# A nanobody against the loops of a NADAR family protein

The surface this nanobody covers is made of loops on a NADAR family protein, one near the start of the chain and others toward its end, where acidic and aromatic side chains mingle with small residues. All structures and effects here come from a prediction model that scores the interface, and none is confirmed by experiment.

Target sequence: MQNAKVIDFFDGEWKYLSNFYGGPIIYNCLKYGTVEAAFQAQKTLLKNVQFEFTLMTAPQAKRAGRKVLLRRDWNEVKDKIMEDLVRLKFQIPKYREVLLSTGDAELVEGNWWKDTYWGVCAGIGHNKLGKILMKIRSELRRS

Starting nanobody: EVQLVESGGGLVQAGGSLRLSCVASGITIEDYSMAWYRQPPGNERDWVATITRSRTYYADSVKGRFTVSRDNAKNTLYLQMNSLEPEDTATYYCWDFRGIIWGQGTLVTVSS

The two are predicted to dock like this:
Amino acid sequence: MQNAKVIDFFDGEWKYLSNFYGGPIIYNCLKYGTVEAAFQAQKTLLKNVQFEFTLMTAPQAKRAGRKVLLRRDWNEVKDKIMEDLVRLKFQIPKYREVLLSTGDAELVEGNWWKDTYWGVCAGIGHNKLGKILMKIRSELRRS
Amino acid sequence: EVQLVESGGGLVQAGGSLRLSCVASGITIEDYSMAWYRQPPGNERDWVATITRSRTYYADSVKGRFTVSRDNAKNTLYLQMNSLEPEDTATYYCWDFRGIIWGQGTLVTVSS
């Protein structure tokens, strides 16, 4: 079978590569259902607001995250926060096995909802989530 | 060199049906997620449908009327369009998520 040189959509057998699936994620003493919920919560430093995200599904967290008053340094820290949260997720054996099973495939968060920062839409995007996943895949192989 | 060539467009009356084809060369479409986009005259390109190795996804405006499929032996992507409406008038493009350059597309015109 040839052949996944590229995994370009995180669904089906690859759904656990998506921030919308898999958890729990324990971060700074709060337990979130998904990386998405944990990530959106970090847009604020207010613990009582962060706690609300521990009760949310990934779609709920994404919607609520658009309404959060952003911490002043958000653009400086968001990439590191995402990487830290994804690293925590893929230390869980079930998800680690999925990530390692991608071999050397290029990982691309393909989407139609115009996310060109974390993923790729219509050929355009930085694919930062895919890059984080491939970085962590390499780290896991060396451990 | 990757080429995606769209065909099957034309003029059709509202309520009619049309099947678009996208013949690929330089890639094996079975290995990639593939999509249809459309560009109405004077407007931005809009996503229509995506087929992944796992399932299909559709824009709300076309659910139940359009079906994306592929024939891996012919390396061809299809879009079956039923119950066409004038607002479906657009140039239709096929796409893989690695593509950077849009092709010529195929024009669909739906008359009242």
């Amino acid at each position: 079978m040839q052949n996944a040189k590229v995994i370009d959509f995180f669904d089906g057998e690859w759904k656990y590569l998506s921030n919308f699936y898999g958890g729990p994620i324990i971060y700074n003493c709060l337990k979130y259902g998904t990386v998405e919920a944990a990530f959106q919560a970090q847009k604020t430093l207010l613990k009582n607001v962060q706690f609300e995200f521990t009760l949310m599904t990934a779609p709920q967290a994404k919607r609520a995250g658009r309404k959060v008053l952003l911490r002043r340094d958000w653009n400086e820290v968001k990439d590191k926060i995402m990487e830290d949260l994804v690293r925590l997720k893929f230390q869980i054996p079930k998800y680690r096995e999925v990530l390692l099973s991608t071999g050397d495939a290029e990982l691309v968060e393909g989407n139609w909802w115009k996310d060109t920062y974390w993923g790729v839409c219509a050929g355009i995007g930085h694919n930062k989530l895919g890059k984080i996943l491939m970085k962590i895949r390499s780290e896991l192989r060396r451990s | 060199e990757v080429q995606l060539v769209e065909s099957g467009g034309g003029l059709v009356q509202a309520g009619g049906s049309l099947r678009l084809s996208c013949v690929a060369s330089g890639i094996t479409i079975e290995d990639y997620s593939m999509a249809w986009y459309r560009q109405p005259p004077g407007n931005e390109r809009d996503w229509v449908a995506t087929i992944t190795r796992s399932r299909t996804y559709y824009a709300d405006s076309v659910k139940g009327r359009f079906t994306v499929s592929r024939d891996n032996a012919k390396n061809t992507l299809y879009l079956q369009m039923n119950s066409l409406e004038p607002e479906d008038t657009a140039t239709y493009y096929c796409w893989d998520f690695r593509g950077i350059i849009w092709g010529q597309g195929t024009l669909v015109t739906v008359s009242s």

Residues are numbered sequentially along each chain, without an antibody numbering scheme. Each variant is built on and compared with the incumbent, the best design so far.

## The binder's CDR3 and CDR2

What follows from changing the binder's glycine 99 to leucine, in CDR3, where it only grazes the target's Gly123? The substitution is predicted to weaken binding greatly. Leu99 also just grazes Gly123, while the binder's Tyr37 loses contact with the target's Ala122. These small changes do not explain so large an effect.

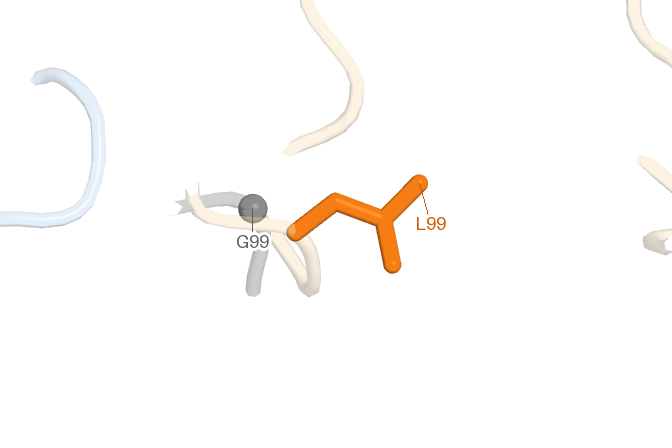
Glycine 99 to leucine, with no target residue near enough to draw; close-ups show old side chains in gray, new ones in orange and target residues in blue. The close-ups each come from a single predicted structure, whose polar contacts are dashed; the text follows the consensus of the predictions, so the two can differ.

How does CDR2 respond to changing threonine 50 to methionine and threonine 52 to glycine? Thr50 brushes the target's Trp112, while Thr52 rests against its Phe9 and Asp11 and hydrogen-bonds to the latter. The pair is computed to be highly unfavorable, and the model cannot place the binder reliably. Glycine lacks the hydroxyl and methionine adds length, so either could be responsible.

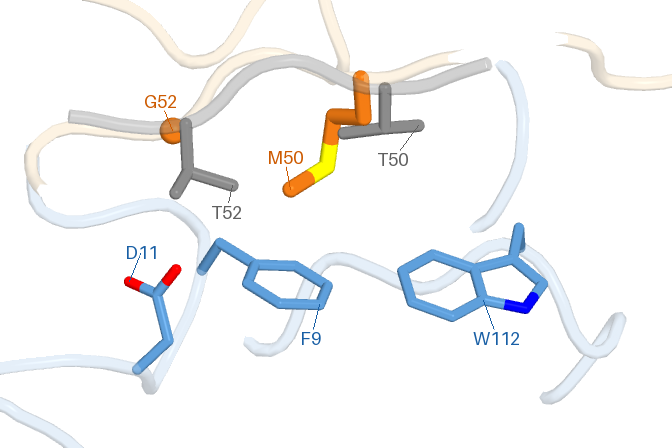
Threonine 50 to methionine and threonine 52 to glycine, with the target's Phe9, Asp11 and Trp112.

What about phenylalanine 97 to tyrosine together with glycine 99 to serine? In CDR3, Phe97 lies against the target's Asp8, Phe9 and Asn111, and Gly99 skims Gly123. The variant is about level by the score, so the incumbent stays. Tyr97 keeps Asp8, trades Phe9 and Asn111 for Val6 and Val108, and hydrogen-bonds to Glu106, while Ser99 brushes Ala122 and Gly123. Gains and losses may cancel.

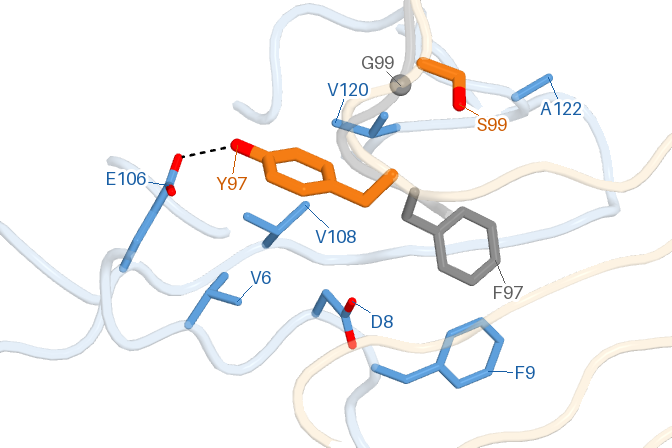
Phenylalanine 97 to tyrosine and glycine 99 to serine, with target residues including Val6, Asp8, Phe9, Glu106 and Val108.

What happens on changing tryptophan 95 to isoleucine, where this CDR3 ring covers the target's Ala122 and Gly123? The substitution is predicted to strengthen binding, and the variant becomes the incumbent. Ile95 touches only Ala122, and the binder's Tyr57 now also leans on the target's Asp11. A more compact hydrophobic side chain may let the two surfaces settle together better.

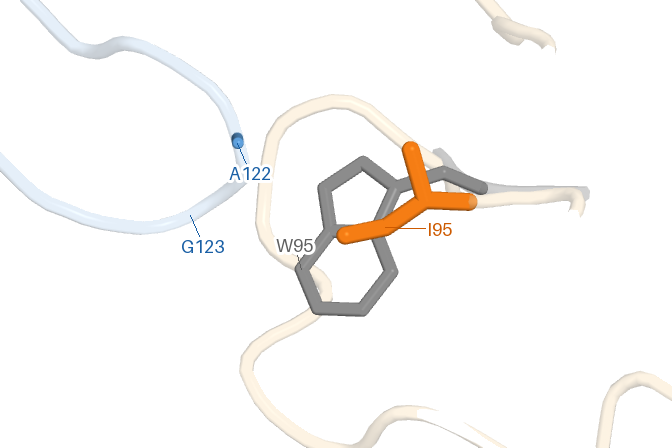
Tryptophan 95 to isoleucine, with the target's Ala122 and Gly123.

## The binder beside Val6, Phe9 and Asp11 of the target

With Ile95 in place, what comes of threonine 52 to histidine and tyrosine 57 to histidine? Both original CDR2 residues hydrogen-bond to the target's Asp11 and contact Phe9, and Tyr57 also meets Trp112. This variant is far inferior by the score, with no dependable binding arrangement. Histidine can donate hydrogen bonds, but probably not with the geometry of these hydroxyls. The two effects cannot be separated.

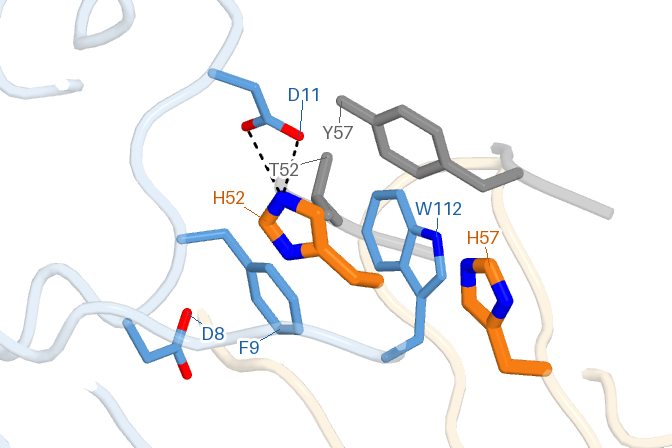
Threonine 52 and tyrosine 57 each changed to histidine, with the target's Asp8, Phe9, Asp11 and Trp112.

What is the effect of serine 54 to threonine, at another CDR2 residue that hydrogen-bonds to the target's Asp11? Binding is predicted to weaken sharply. The bond survives, and the binder's Ser33 gains contact with Phe9, but Tyr57 no longer presses against Asp11. The extra methyl may disturb the loop, though the contacts hardly account for the size of the drop.

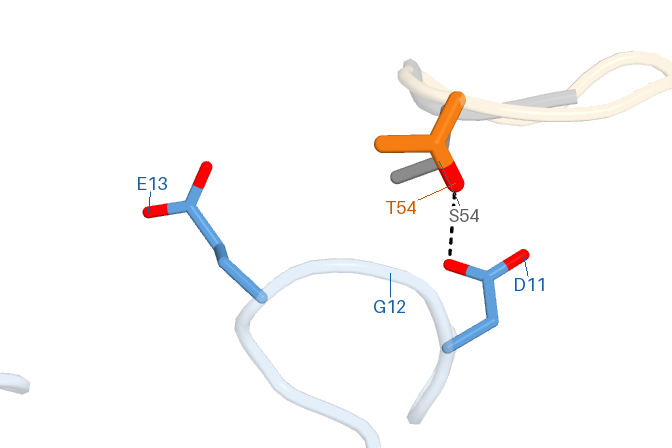
Serine 54 to threonine, with the target's Asp11, Gly12 and Glu13.

How does tyrosine 32 to arginine fare in CDR1, where the ring sits against the target's Val6? It is computed to be unfavorable. Arg32 leaves Val6 and only brushes Asp8, forming no salt bridge. A nonpolar contact seems to be surrendered for little return.

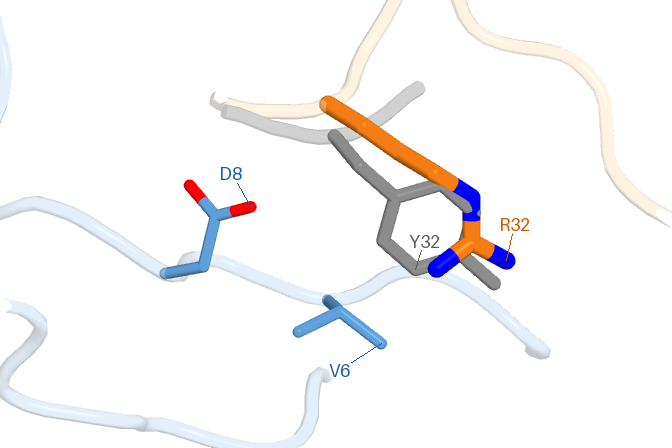
Tyrosine 32 to arginine, with the target's Val6 and Asp8.

## The target's Ala122 and Gly123, and the edge near Val6

What does isoleucine 95 to valine do at the binder's contact with Ala122? The variant is inferior by the score. Val95 has no lasting contact with the target, probably because it is one carbon too short. With the tryptophan result, this suggests that an intermediate size suits the position.

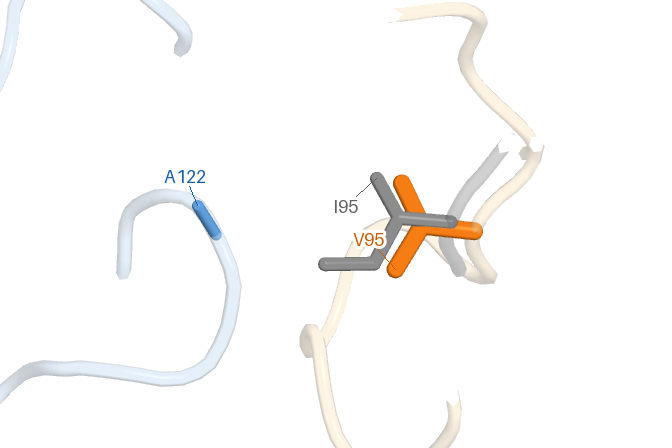
Isoleucine 95 to valine, with the target's Ala122.

What results from arginine 53 to methionine along with glycine 99 to valine? In the incumbent, Arg53 of CDR2 only skims the target's Ala4 and Val6, and Gly99 skims Ala122 and Gly123. Predicted binding is essentially unchanged, and neither substitution is kept. Met53 makes no persistent contact, Val99 remains marginal, and the binder's Tyr57 stops leaning on Asp11. Both positions appear peripheral, although opposing effects could be hidden.

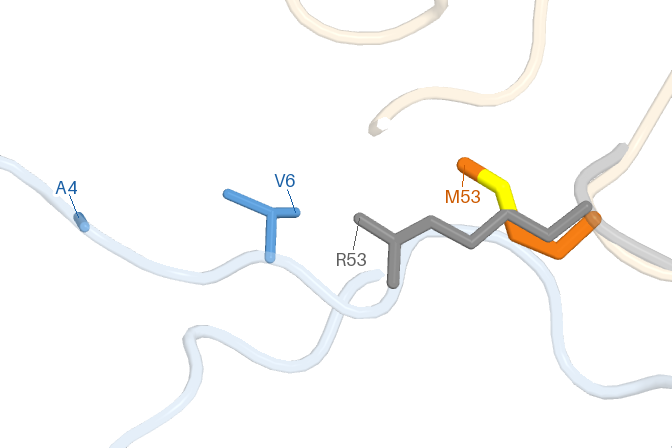
Arginine 53 to methionine, with the target's Ala4 and Val6.

How does CDR3 take glycine 99 to isoleucine combined with isoleucine 100 to valine? Gly99 lightly meets the target's Ala122 and Gly123, and Ile100 rests on Gly123. The pair is computed to be favorable, and both substitutions pass into a new incumbent. Ile99 has no stable target contact, whereas Val100 covers Ala122 as well as Gly123. The binder's Thr50 and Phe97 now lie against Trp112, while its Trp102 leaves Ala122 and Tyr57 stops leaning on Asp11. The loop may seat better as a whole, but neither substitution can be credited alone.

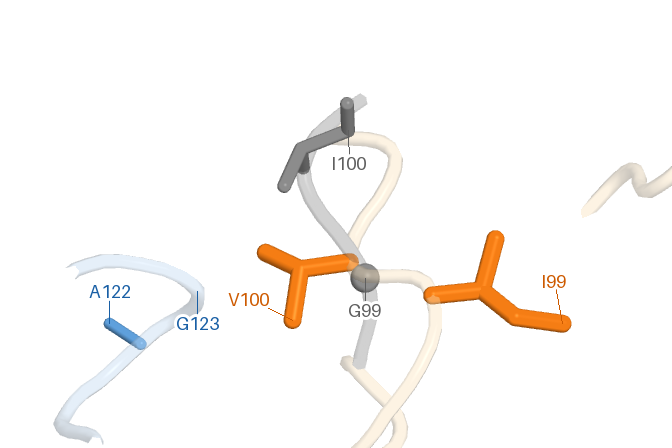
Glycine 99 to isoleucine and isoleucine 100 to valine, with the target's Ala122 and Gly123 and the old binder laid onto the new pose.

## CDR2 around the target's Asp11

On this incumbent, what follows from threonine 52 to asparagine, where the threonine nestles against the target's Phe9 and Asp11 and hydrogen-bonds to Asp11? The change is predicted to weaken binding severely. Asn52 keeps the bond but loses the close packing. The binder's Thr50 leaves Trp112, its Phe97 trades Asp8 for Asn111, and its Tyr37 regains Ala122. Its Asp96 also approaches the target's Asp8, bringing like charges together. A hydrogen bond alone seems insufficient here, and threonine's compact, partly nonpolar shape probably matters too.

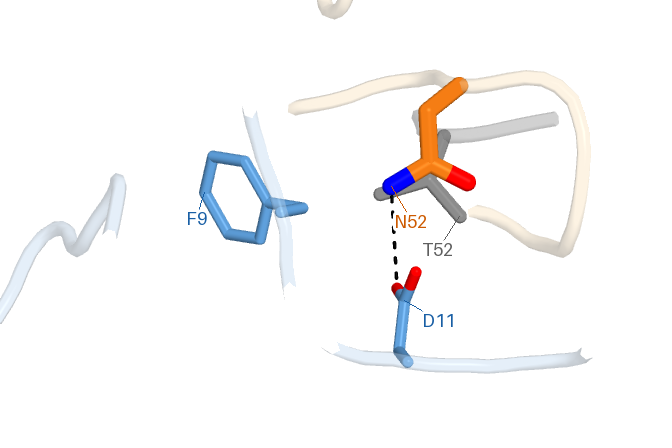
Threonine 52 to asparagine, with the target's Phe9 and Asp11.

What does serine 54 to threonine do now that CDR3 carries Ile99 and Val100? Ser54 still hydrogen-bonds to the target's Asp11. The variant is again inferior by the score, though less drastically. Thr54 retains the bond and adds contact with Gly12. Together, the two results suggest that this spot has little room for a branched side chain.

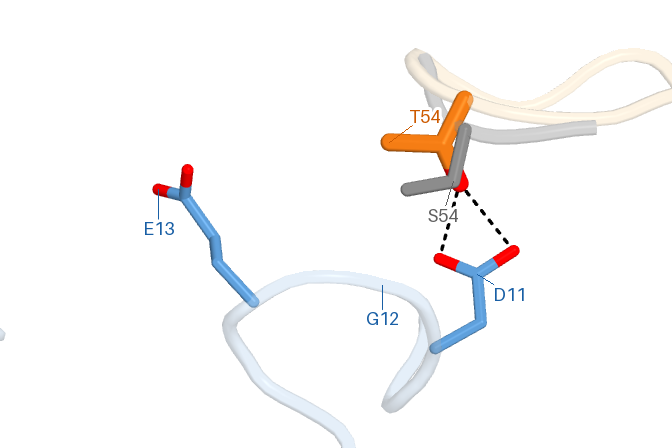
Serine 54 to threonine, with the target's Asp11, Gly12 and Glu13.

What about arginine 55 to phenylalanine with tyrosine 57 to isoleucine? Arg55 only grazes the target's Asp11, while Tyr57 hydrogen-bonds to it and lies against Phe9 and Trp112. The combination is computed to be strongly unfavorable, and the binder's placement becomes uncertain. Losing tyrosine's ring and hydroxyl is a plausible cause, but so is losing a positive charge near the aspartate.

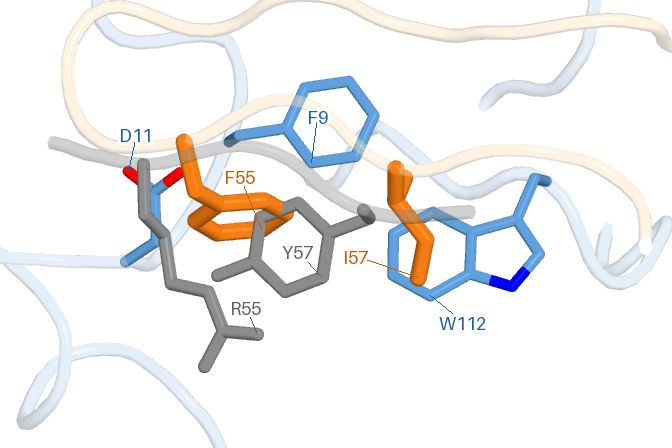
Arginine 55 to phenylalanine and tyrosine 57 to isoleucine, with the target's Phe9, Asp11 and Trp112.

## CDR1 at the target's Asp8

How does serine 33 to glutamate fare, given that Ser33 hydrogen-bonds to the target's Asp8 through both backbone and side chain? Binding is predicted to weaken greatly, and no trustworthy pose emerges. A longer, negative side chain would probably both crowd and repel the aspartate.

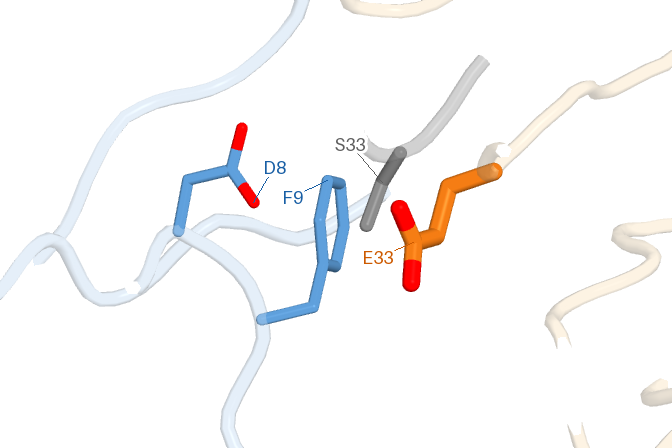
Serine 33 to glutamate, with the target's Asp8 and Phe9.

And serine 33 to valine, at the same Asp8-bonded position? This variant is far inferior by the score. The Asp8 bonds vanish and the binder shifts, bringing Val33 against Phe9 and Trp112. The binder's Tyr37 and Thr52 reach Trp112 and its Arg45 bonds to Lys114, but Thr52 and Tyr57 leave Phe9, and Phe97 leaves Asp8. Since an uncharged replacement also fares poorly, serine's small size and hydroxyl likely help fix the binder's position.

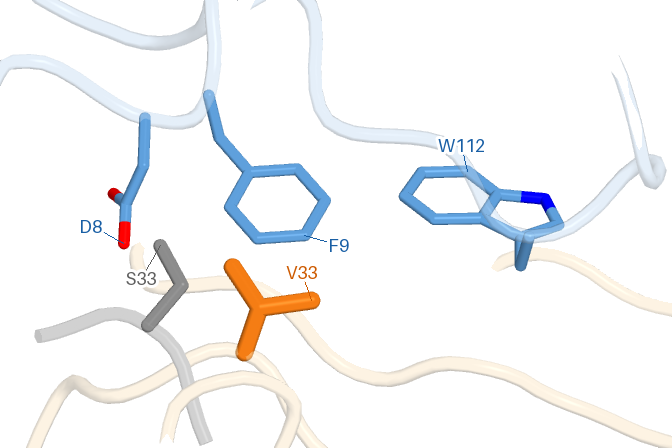
Serine 33 to valine, with the target's Asp8, Phe9 and Trp112.

## The whole interface

The best design carries tryptophan 95 to isoleucine, glycine 99 to isoleucine and isoleucine 100 to valine. It is far superior to the start by the score, and its interface is modelled with confidence.

Final nanobody: EVQLVESGGGLVQAGGSLRLSCVASGITIEDYSMAWYRQPPGNERDWVATITRSRTYYADSVKGRFTVSRDNAKNTLYLQMNSLEPEDTATYYCIDFRIVIWGQGTLVTVSS

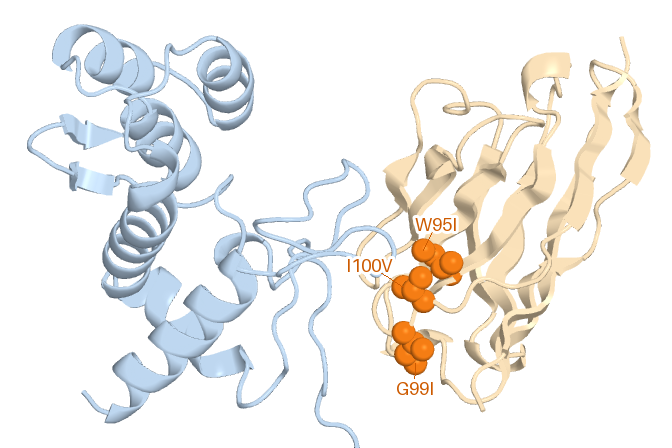
The final complex, with the target in pale blue, the binder in pale orange and side chains that differ from the start as orange spheres.

The predictions favor hydroxyl side chains facing the target's aspartates: the binder's Ser33 at Asp8, and Thr52, Ser54 and Tyr57 at Asp11, although Tyr57 is only ever replaced alongside another residue. Around the target's Phe9 and Trp112, the favored design supplies largely nonpolar contact from Trp47, Thr50, Thr52, Tyr57 and Phe97. Its Arg98, never varied, forms a salt bridge with the target's Glu106.

Over the target's Ala122 and Gly123, the predictions favor modest aliphatic side chains: isoleucine at binder position 95, and valine at 100 paired with isoleucine at 99. They count against tryptophan or valine at 95, leucine alone at 99, arginine at 32, and acidic or branched nonpolar residues at 33. At 52 and 54, they disfavor even replacements that keep the hydrogen bond to Asp11, which suggests that shape matters there as well as polarity.